The target is a TubC N-terminal docking domain-containing protein from Planctomycetia, or possibly one domain of it.

Target sequence: MTARELLDELDRLRVRIVVEGGNTILRPEKGSNVAARMKQLEPDLARHRSELLELAGSDRWDQGWAVRRMAAADAAVAASGVPGTDPEVQAAVEQVLACHAERDRGGLEEWCQVIEQVVRDPKRRRRP

Starting nanobody, numbered sequentially along the chain: EVQLVESGGGLVQAGGSLRLSCVASGISLSYHMMAWYRQPPGNERDWVATIVEGETFYADSVKGRFTVSRDNAKNTLYLQMNSLEPEDTATYYCWDWRGHIWGQGTLVTVSS

Here is the predicted structure of the unmutated complex.
Amino acid sequence: MTARELLDELDRLRVRIVVEGGNTILRPEKGSNVAARMKQLEPDLARHRSELLELAGSDRWDQGWAVRRMAAADAAVAASGVPGTDPEVQAAVEQVLACHAERDRGGLEEWCQVIEQVVRDPKRRRRP
Amino acid sequence: EVQLVESGGGLVQAGGSLRLSCVASGISLSYHMMAWYRQPPGNERDWVATIVEGETFYADSVKGRFTVSRDNAKNTLYLQMNSLEPEDTATYYCWDWRGHIWGQGTLVTVSS
């Protein structure tokens, strides 16, 4: 397995990578039964340890991306003539903020697209 | 009633500086993601800068010249604009994501 594939497998198993005192620790979720699978993965975990530490230490959350993605959604609202106080816009914005707080990149993208879809509706664009 | 009021715009020569203010009323700006946008004459509204969780982000066209900051005690967002160029001419808007509101805008004109 590649280091990326191995990281994805740990995510599927709900095994967290924790850096503690400069060490990388694999922490399964309480009550999970992953011991047999983790044993199978041991040779690959050992082979890719330094690469896994590098990948786990890299920030998969890109705050600059998030800011620019949200700015594109804002620009779409501004261009549409739909007021920012529109209840559907507000509801989607609250979801974007929740995804931002949780560092949920996929969710943030999805809800920014919802904002853009809501304001592209011809009926909504001409209402105010 | 929630309002954002921008001020500090005006006429300035190229190479000059301005500081824009955005004062909020009816809402606390603490912990908010706040942004500055600008709308050049005859163009779409463009993103300028964002402040979120103590971090600042800038459009490439203003990076190194503009600085966004916040004073939570005064409920005010600032945009310090240095080394102004004629292409910075625009109406500048303050935006609050959590409040879902725009300000009325303040006009900046940069003459050559």

All structures and outcomes here are computed rather than measured, with each change judged by how a predictive model rates the interface.

The first round makes Val52Phe and Phe57Glu in the binder's CDR2 loop. Val52 rests against target Gln63, while Phe57 covers target Gln63, Gly64 and Val67 along a helix. The variant ranks lower than the start. Phe52 reaches target Val67, Met70, Leu97 and His100, and Glu57 forms a salt bridge with target Arg68, but binder Met33, Trp47 and Trp97 each give up some packing. Those losses may outweigh the gains.

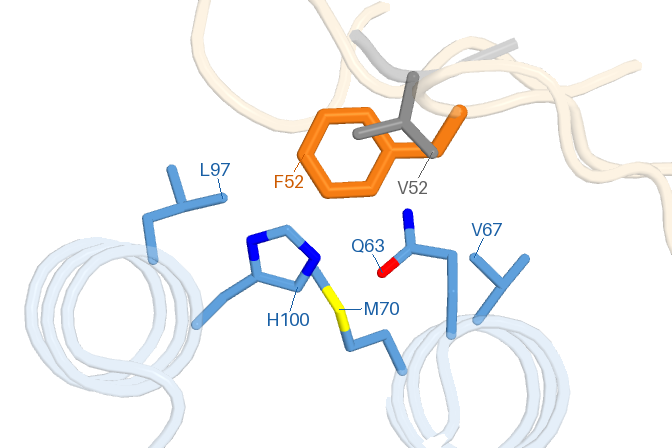
Val52Phe near target Gln63, Val67, Met70, Leu97 and His100, with the old side chain gray, the new one orange and target residues blue. The close-ups each come from a single predicted structure, whose polar contacts are dashed; the text follows the consensus of the predictions, so the two can differ.

Next come His32Asp in CDR1 and Trp97Phe in CDR3. His32 has no steady contact, whereas Trp97 lies on target Met70, Val93, Val96 and Leu97 and hydrogen-bonds to target Asp74. The prediction comes out about level, and the starting design stays. Asp32 also sits clear of the target, and Phe97 keeps the hydrophobic contacts without the bond. The binder shifts, its framework residue Tyr37 moving from target Asp74 to Val67. Tryptophan's hydrogen bond thus appears dispensable.

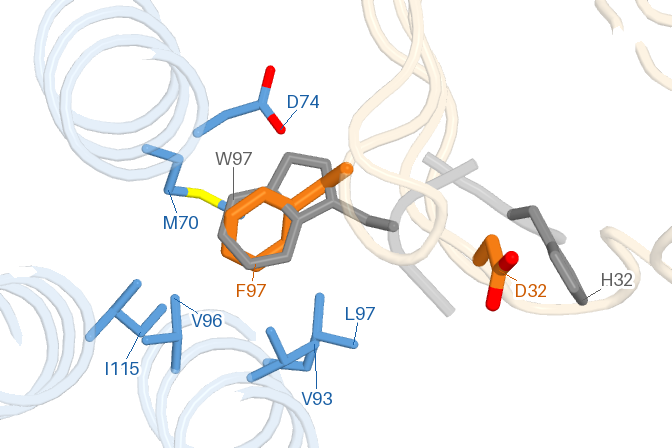
Trp97Phe and His32Asp, with target Met70, Asp74, Val93, Val96 and Leu97.

Val52Phe is then paired with Glu55Arg, both in CDR2. Val52 leans on target Gln63, which Glu55 only grazes. This pair ranks far lower, and the model cannot place the binder reliably. A new positive charge near target Arg103 could be unfavorable, though there are no dependable contacts to confirm it.

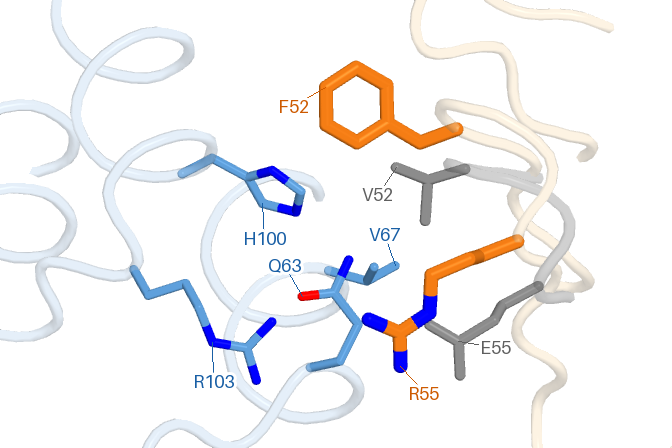
Val52Phe and Glu55Arg, with target Gln63, Val67, His100 and Arg103.

The following round combines Phe57Arg, Tyr58Trp and Trp97Glu. Phe57 covers the helix around target Val67, the backbone of Tyr58 hydrogen-bonds to target Arg68, and Trp97 occupies the hydrophobic patch. The variant falls far behind, with no trustworthy binding geometry. Glutamate seems a poor match for a nonpolar surface bordered by target Asp74, but any of the substitutions could contribute.

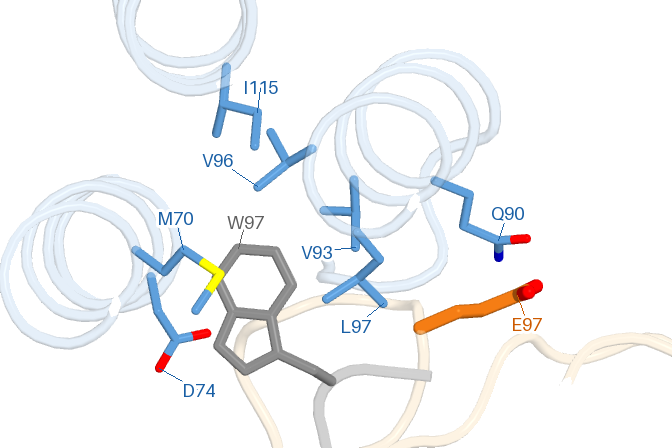
Trp97Glu among target Met70, Asp74, Val93, Val96 and Leu97.

Tyr58Arg, Trp97Ile and Arg98His alter the residue bonded to target Arg68, the ring on the hydrophobic patch, and a CDR3 arginine that brushes target Glu94 and Leu97. The result ranks much lower, and its placement is uncertain. Isoleucine is hydrophobic, but it may be too small to replace a broad ring.

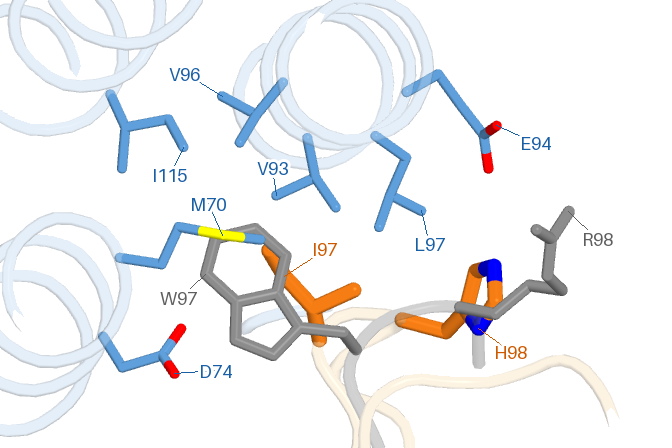
Trp97Ile and Arg98His overlaid on the earlier pose, with target Met70, Val93, Glu94 and Leu97.

Glu55Pro, Phe57Leu and Tyr58Thr together rework CDR2, where the old residues meet the target between Gln63 and Arg68. The prediction puts this variant far behind and settles on no clear complex. Proline may constrain the loop while leucine offers less surface, although their effects cannot be separated.

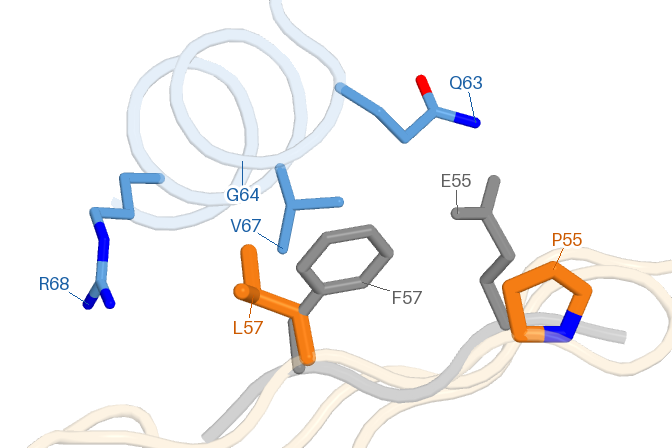
Phe57Leu and Glu55Pro superimposed on the earlier pose, with target Gln63, Gly64, Val67 and Arg68.

Another round brings Phe57Ile, Arg98Glu and His100Asp. Phe57 lies over target Gln63, Gly64 and Val67, Arg98 skims target Glu94, and binder His100 rests on target Gln90, Val93 and Glu94. The design ranks far lower, without a reliable pose. New carboxylates in CDR3 would plausibly be repelled by target Glu94.

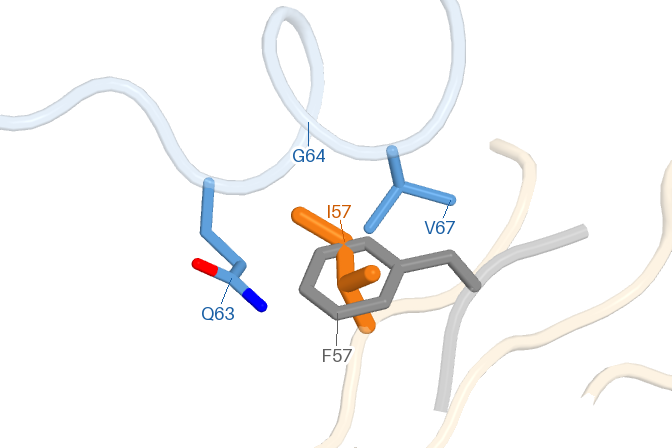
Phe57Ile beside target Gln63, Gly64 and Val67.

Glu53His, Glu55Gln and Trp97Val replace a CDR2 salt-bridge partner of target Arg103, a light contact with target Gln63, and the large CDR3 ring. This variant also comes out far behind, and the model is unsure where it sits. Valine probably leaves much of the hydrophobic patch uncovered, and CDR2 loses negative charge at the same time.

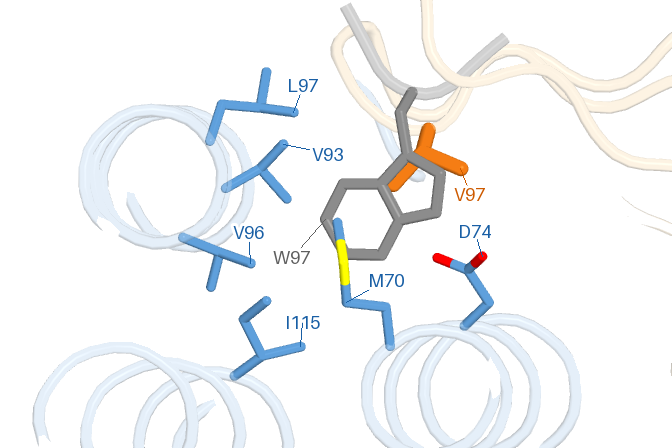
Trp97Val laid over the earlier pose, with target Met70, Val93, Val96 and Leu97.

Phe57Glu is next joined by His100Asn, exchanging the binder rings that lie against target Val67 and Val93, respectively. The pair ranks much lower, with no dependable pose. Shrinking contacts on both helices at once may leave too little to hold the binder in place.

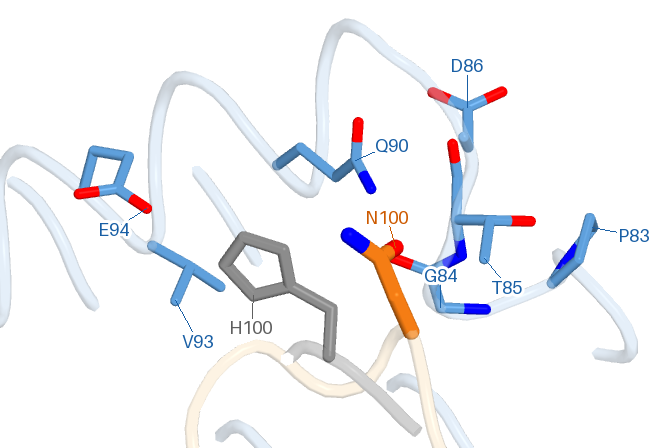
His100Asn overlaid on the earlier pose, near target Gly84, Gln90, Val93 and Glu94.

Met33Phe, Glu53Lys and Trp97Phe follow. Met33, in CDR1, touches target Met70 and His100, Glu53 pairs with target Arg103, and Trp97 spans the hydrophobic patch and target Asp74. The variant ranks higher and becomes the best design so far, carrying all three substitutions forward. Phe33 keeps the methionine's contacts and adds target Val67 and Leu97, while Phe97 holds the patch and Lys53 makes no steady contact. The binder shifts much as it did with Trp97Phe before. Binder Glu55 now pairs with target Arg103, and binder His100 bonds to target Asp74. Broader hydrophobic coverage by Phe33 is a plausible source of the gain, though it is not tested alone.

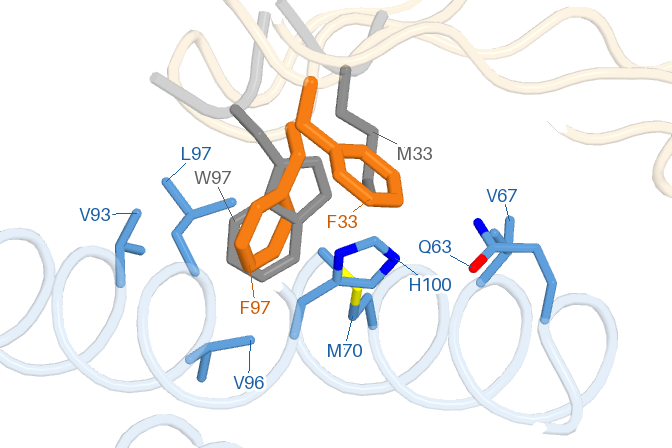
Trp97Phe and Met33Phe, with target Val67, Met70, Val93, Val96, Leu97 and His100.

On this new background, Glu55Phe and Phe97Tyr change the partner of target Arg103 and the ring on target Met70, Val93, Val96 and Leu97. The design drops far behind, and no convincing complex emerges. Phenylalanine cannot form the salt bridge, and tyrosine's hydroxyl may fit badly in the patch. Either could be responsible.

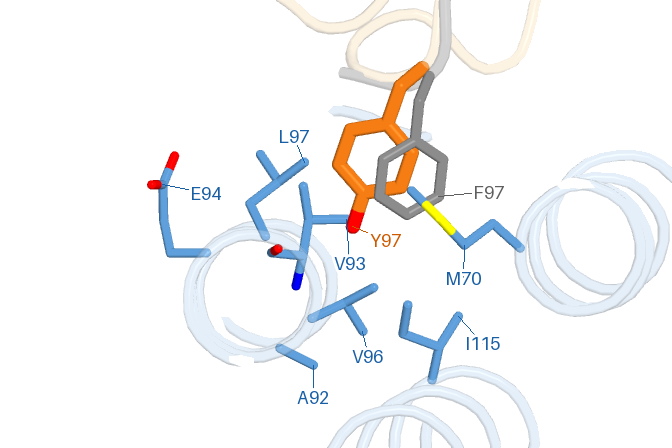
Phe97Tyr superimposed on the earlier pose, with target Met70, Val93, Val96 and Leu97.

Phe57Glu and His100Asn return in the shifted interface. Here Phe57 touches target Gln63, His100 and Arg103, while the binder's own His100 bonds to target Asp74 and lies against Gly84 in a target loop. The pair ranks far lower, with uncertain placement. Asparagine can donate a hydrogen bond but may not reproduce histidine's reach and packing.

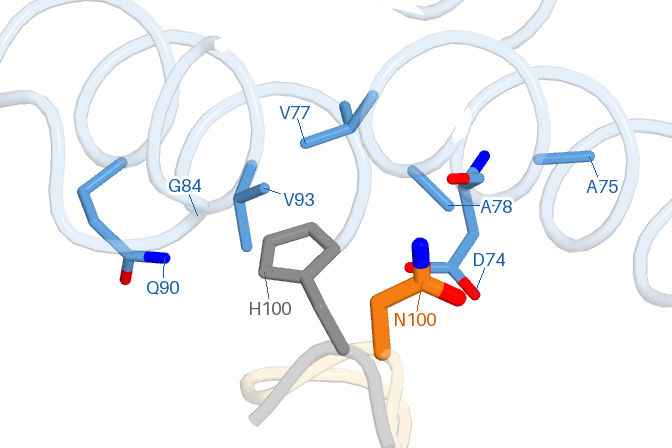
His100Asn laid over the earlier pose, with target Asp74, Val77, Gly84 and Val93.

The next substitutions are Val52Leu, Phe57Asp and His100Arg. Val52 just reaches target His100, Phe57 lies by target Gln63 and Arg103, and binder His100 engages target Asp74. The prediction places the variant far behind and yields no firm pose. Both new charges look complementary to nearby target residues, so shape may matter more here, though the cause is unresolved.

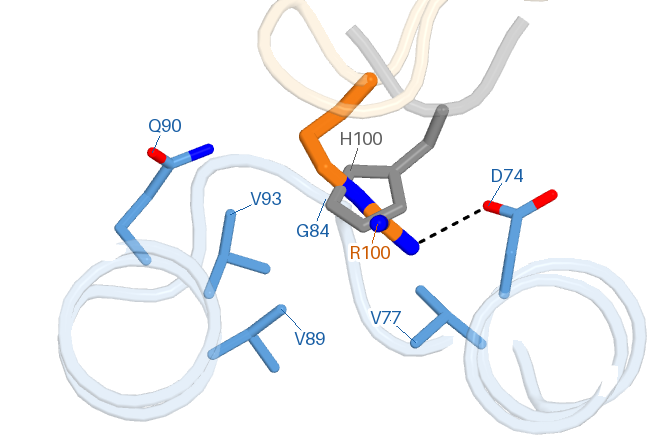
His100Arg near target Asp74, Val77, Gly84 and Val93.

Tyr31Gly in CDR1 is combined with Val52Phe. Tyr31 has no steady contact, and Val52 only grazes target His100. This design comes out ahead, and both substitutions enter the best design so far. Gly31 stays off the target, while Phe52 settles against target Leu97 and His100, likely extending the hydrophobic surface formed by binder Phe33. Since Val52Phe appeared in lower-ranking variants of the start, any benefit seems to depend on the pose or the accompanying changes. Glycine may also help indirectly through loop shape.

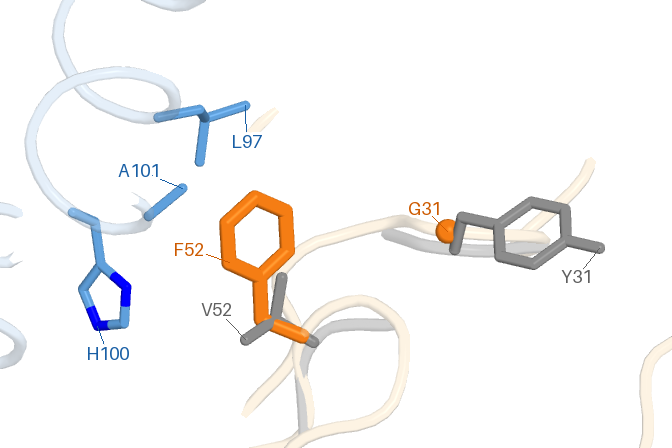
Val52Phe and Tyr31Gly, with target Leu97, His100 and Ala101.

His32Asp is now tried with Phe57Glu. His32 remains away from the target, and Phe57 rests on target Gln63 and His100. The variant ranks higher and takes over as the best design so far, with both substitutions retained. Asp32 makes no steady contact, but Glu57 keeps target Gln63 and forms a salt bridge with target Arg103. Binder Asp46 and Trp47 also engage target Arg68, and binder Thr50 meets target Val67. The added charge pairing may explain the gain. Every earlier variant with Glu57 fell behind, so it probably needs this setting, with the shifted pose, Phe52 and binder His100 all present.

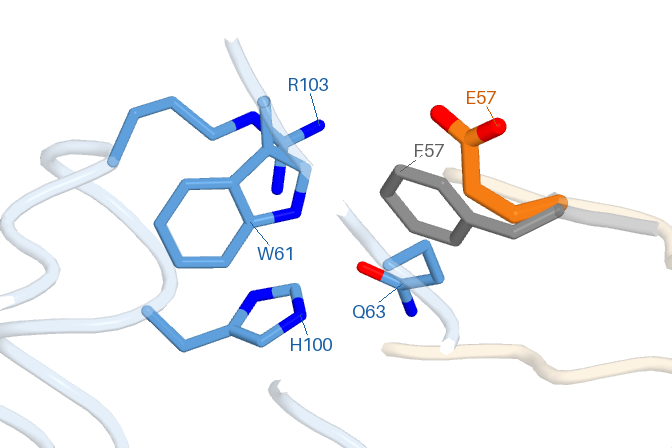
Phe57Glu with target Trp61, Gln63, His100 and Arg103.

Phe97Leu and Arg98Pro then change CDR3. Phe97 covers the hydrophobic patch, while Arg98 lies on target Val93 and bonds through its backbone to target Gln90. The pair ranks far lower. Binder Leu97 no longer reaches target Val96, and Pro98 keeps the backbone bond but loses target Val93. Binder Phe33, Trp47 and His100 shed contacts too, suggesting that a less well-filled patch loosens the wider interface.

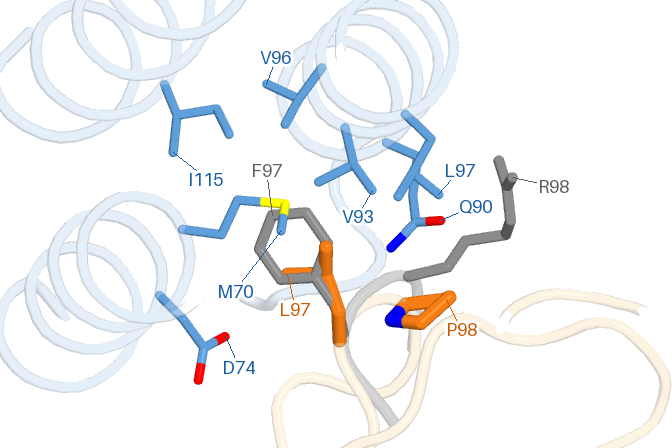
Phe97Leu and Arg98Pro, with target Met70, Gln90, Val93, Val96 and Leu97.

Phe52Ile and Phe97His replace the ring on target Leu97 and the ring spanning the patch beside it. The design comes out far behind. Ile52 touches target His100 instead. His97 bonds to target Asp74 and keeps target Val93, but leaves target Met70, Val96 and Leu97, and the salt bridge from binder Asp46 disappears. A new hydrogen bond apparently cannot repay so much lost hydrophobic contact.

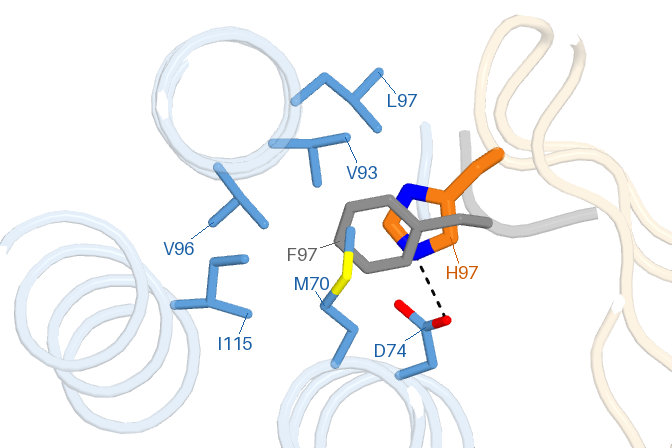
Phe97His among target Met70, Asp74, Val93, Val96 and Leu97.

Ala35Val in CDR1 accompanies Trp95Tyr in CDR3. Ala35 lightly touches target Val67, while Trp95 lies on target Met70, Ala71 and Asp74 and hydrogen-bonds to the aspartate. This variant ranks much lower. Val35 adds no real contact, and Tyr95 keeps target Asp74 but loses target Met70 and Ala71. Binder Phe33 and Tyr37 also leave target Val67. The smaller ring probably covers too little of the helix, although valine might also crowd its neighbors.

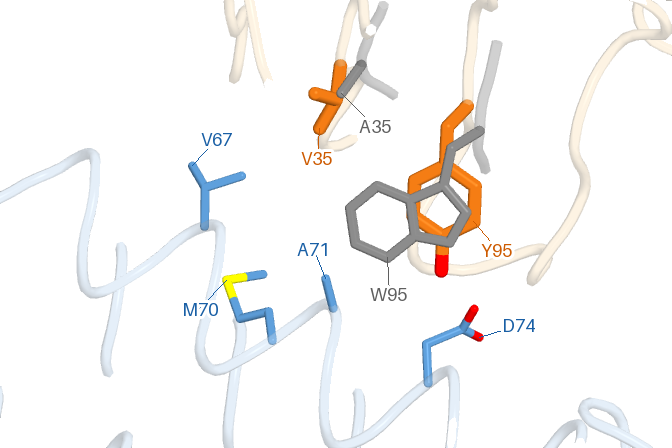
Trp95Tyr and Ala35Val, with target Val67, Met70, Ala71 and Asp74.

The best design overall carries Tyr31Gly, His32Asp, Met33Phe, Val52Phe, Glu53Lys, Phe57Glu and Trp97Phe. It ranks far higher than the start, and its interface is predicted with confidence.

Final sequence: EVQLVESGGGLVQAGGSLRLSCVASGISLSGDFMAWYRQPPGNERDWVATIFKGETEYADSVKGRFTVSRDNAKNTLYLQMNSLEPEDTATYYCWDFRGHIWGQGTLVTVSS

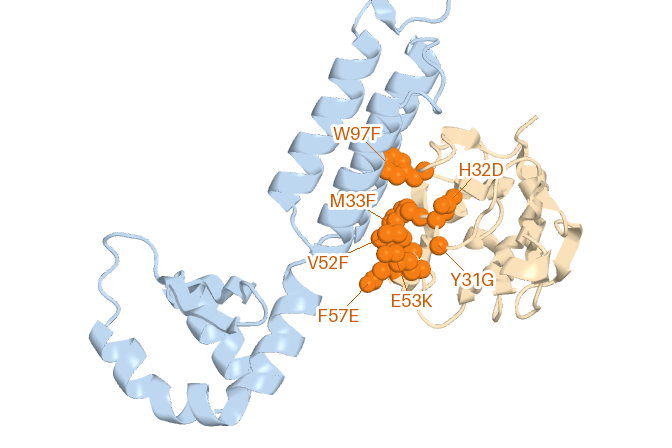
The whole final complex, with the target pale blue, the binder pale orange and side chains that differ from the start as orange spheres.

The predictions favor a binder that covers the target's hydrophobic surface of Val67, Met70, Val93, Val96 and Leu97 with aromatic rings: phenylalanine at binder positions 33, 52 and 97, and tryptophan at 95, flanked by framework Tyr37 and Trp47. Around this core, they favor hydrogen-bond donors for target Asp74, supplied by binder Trp95, His100 and Trp102. Acidic side chains suit the target's arginines, with binder Glu55 and Glu57 facing Arg103 and binder Asp46 facing Arg68, although Glu57 appears in a higher-ranking design only once the aromatic core is in place.

The predictions disfavor smaller, aliphatic or more polar replacements for binder Phe97, any of the tested replacements for binder His100 or Glu55, and trading hydrophobic coverage for a hydrogen bond. Because every substitution was made alongside others, these preferences are inferences from combinations.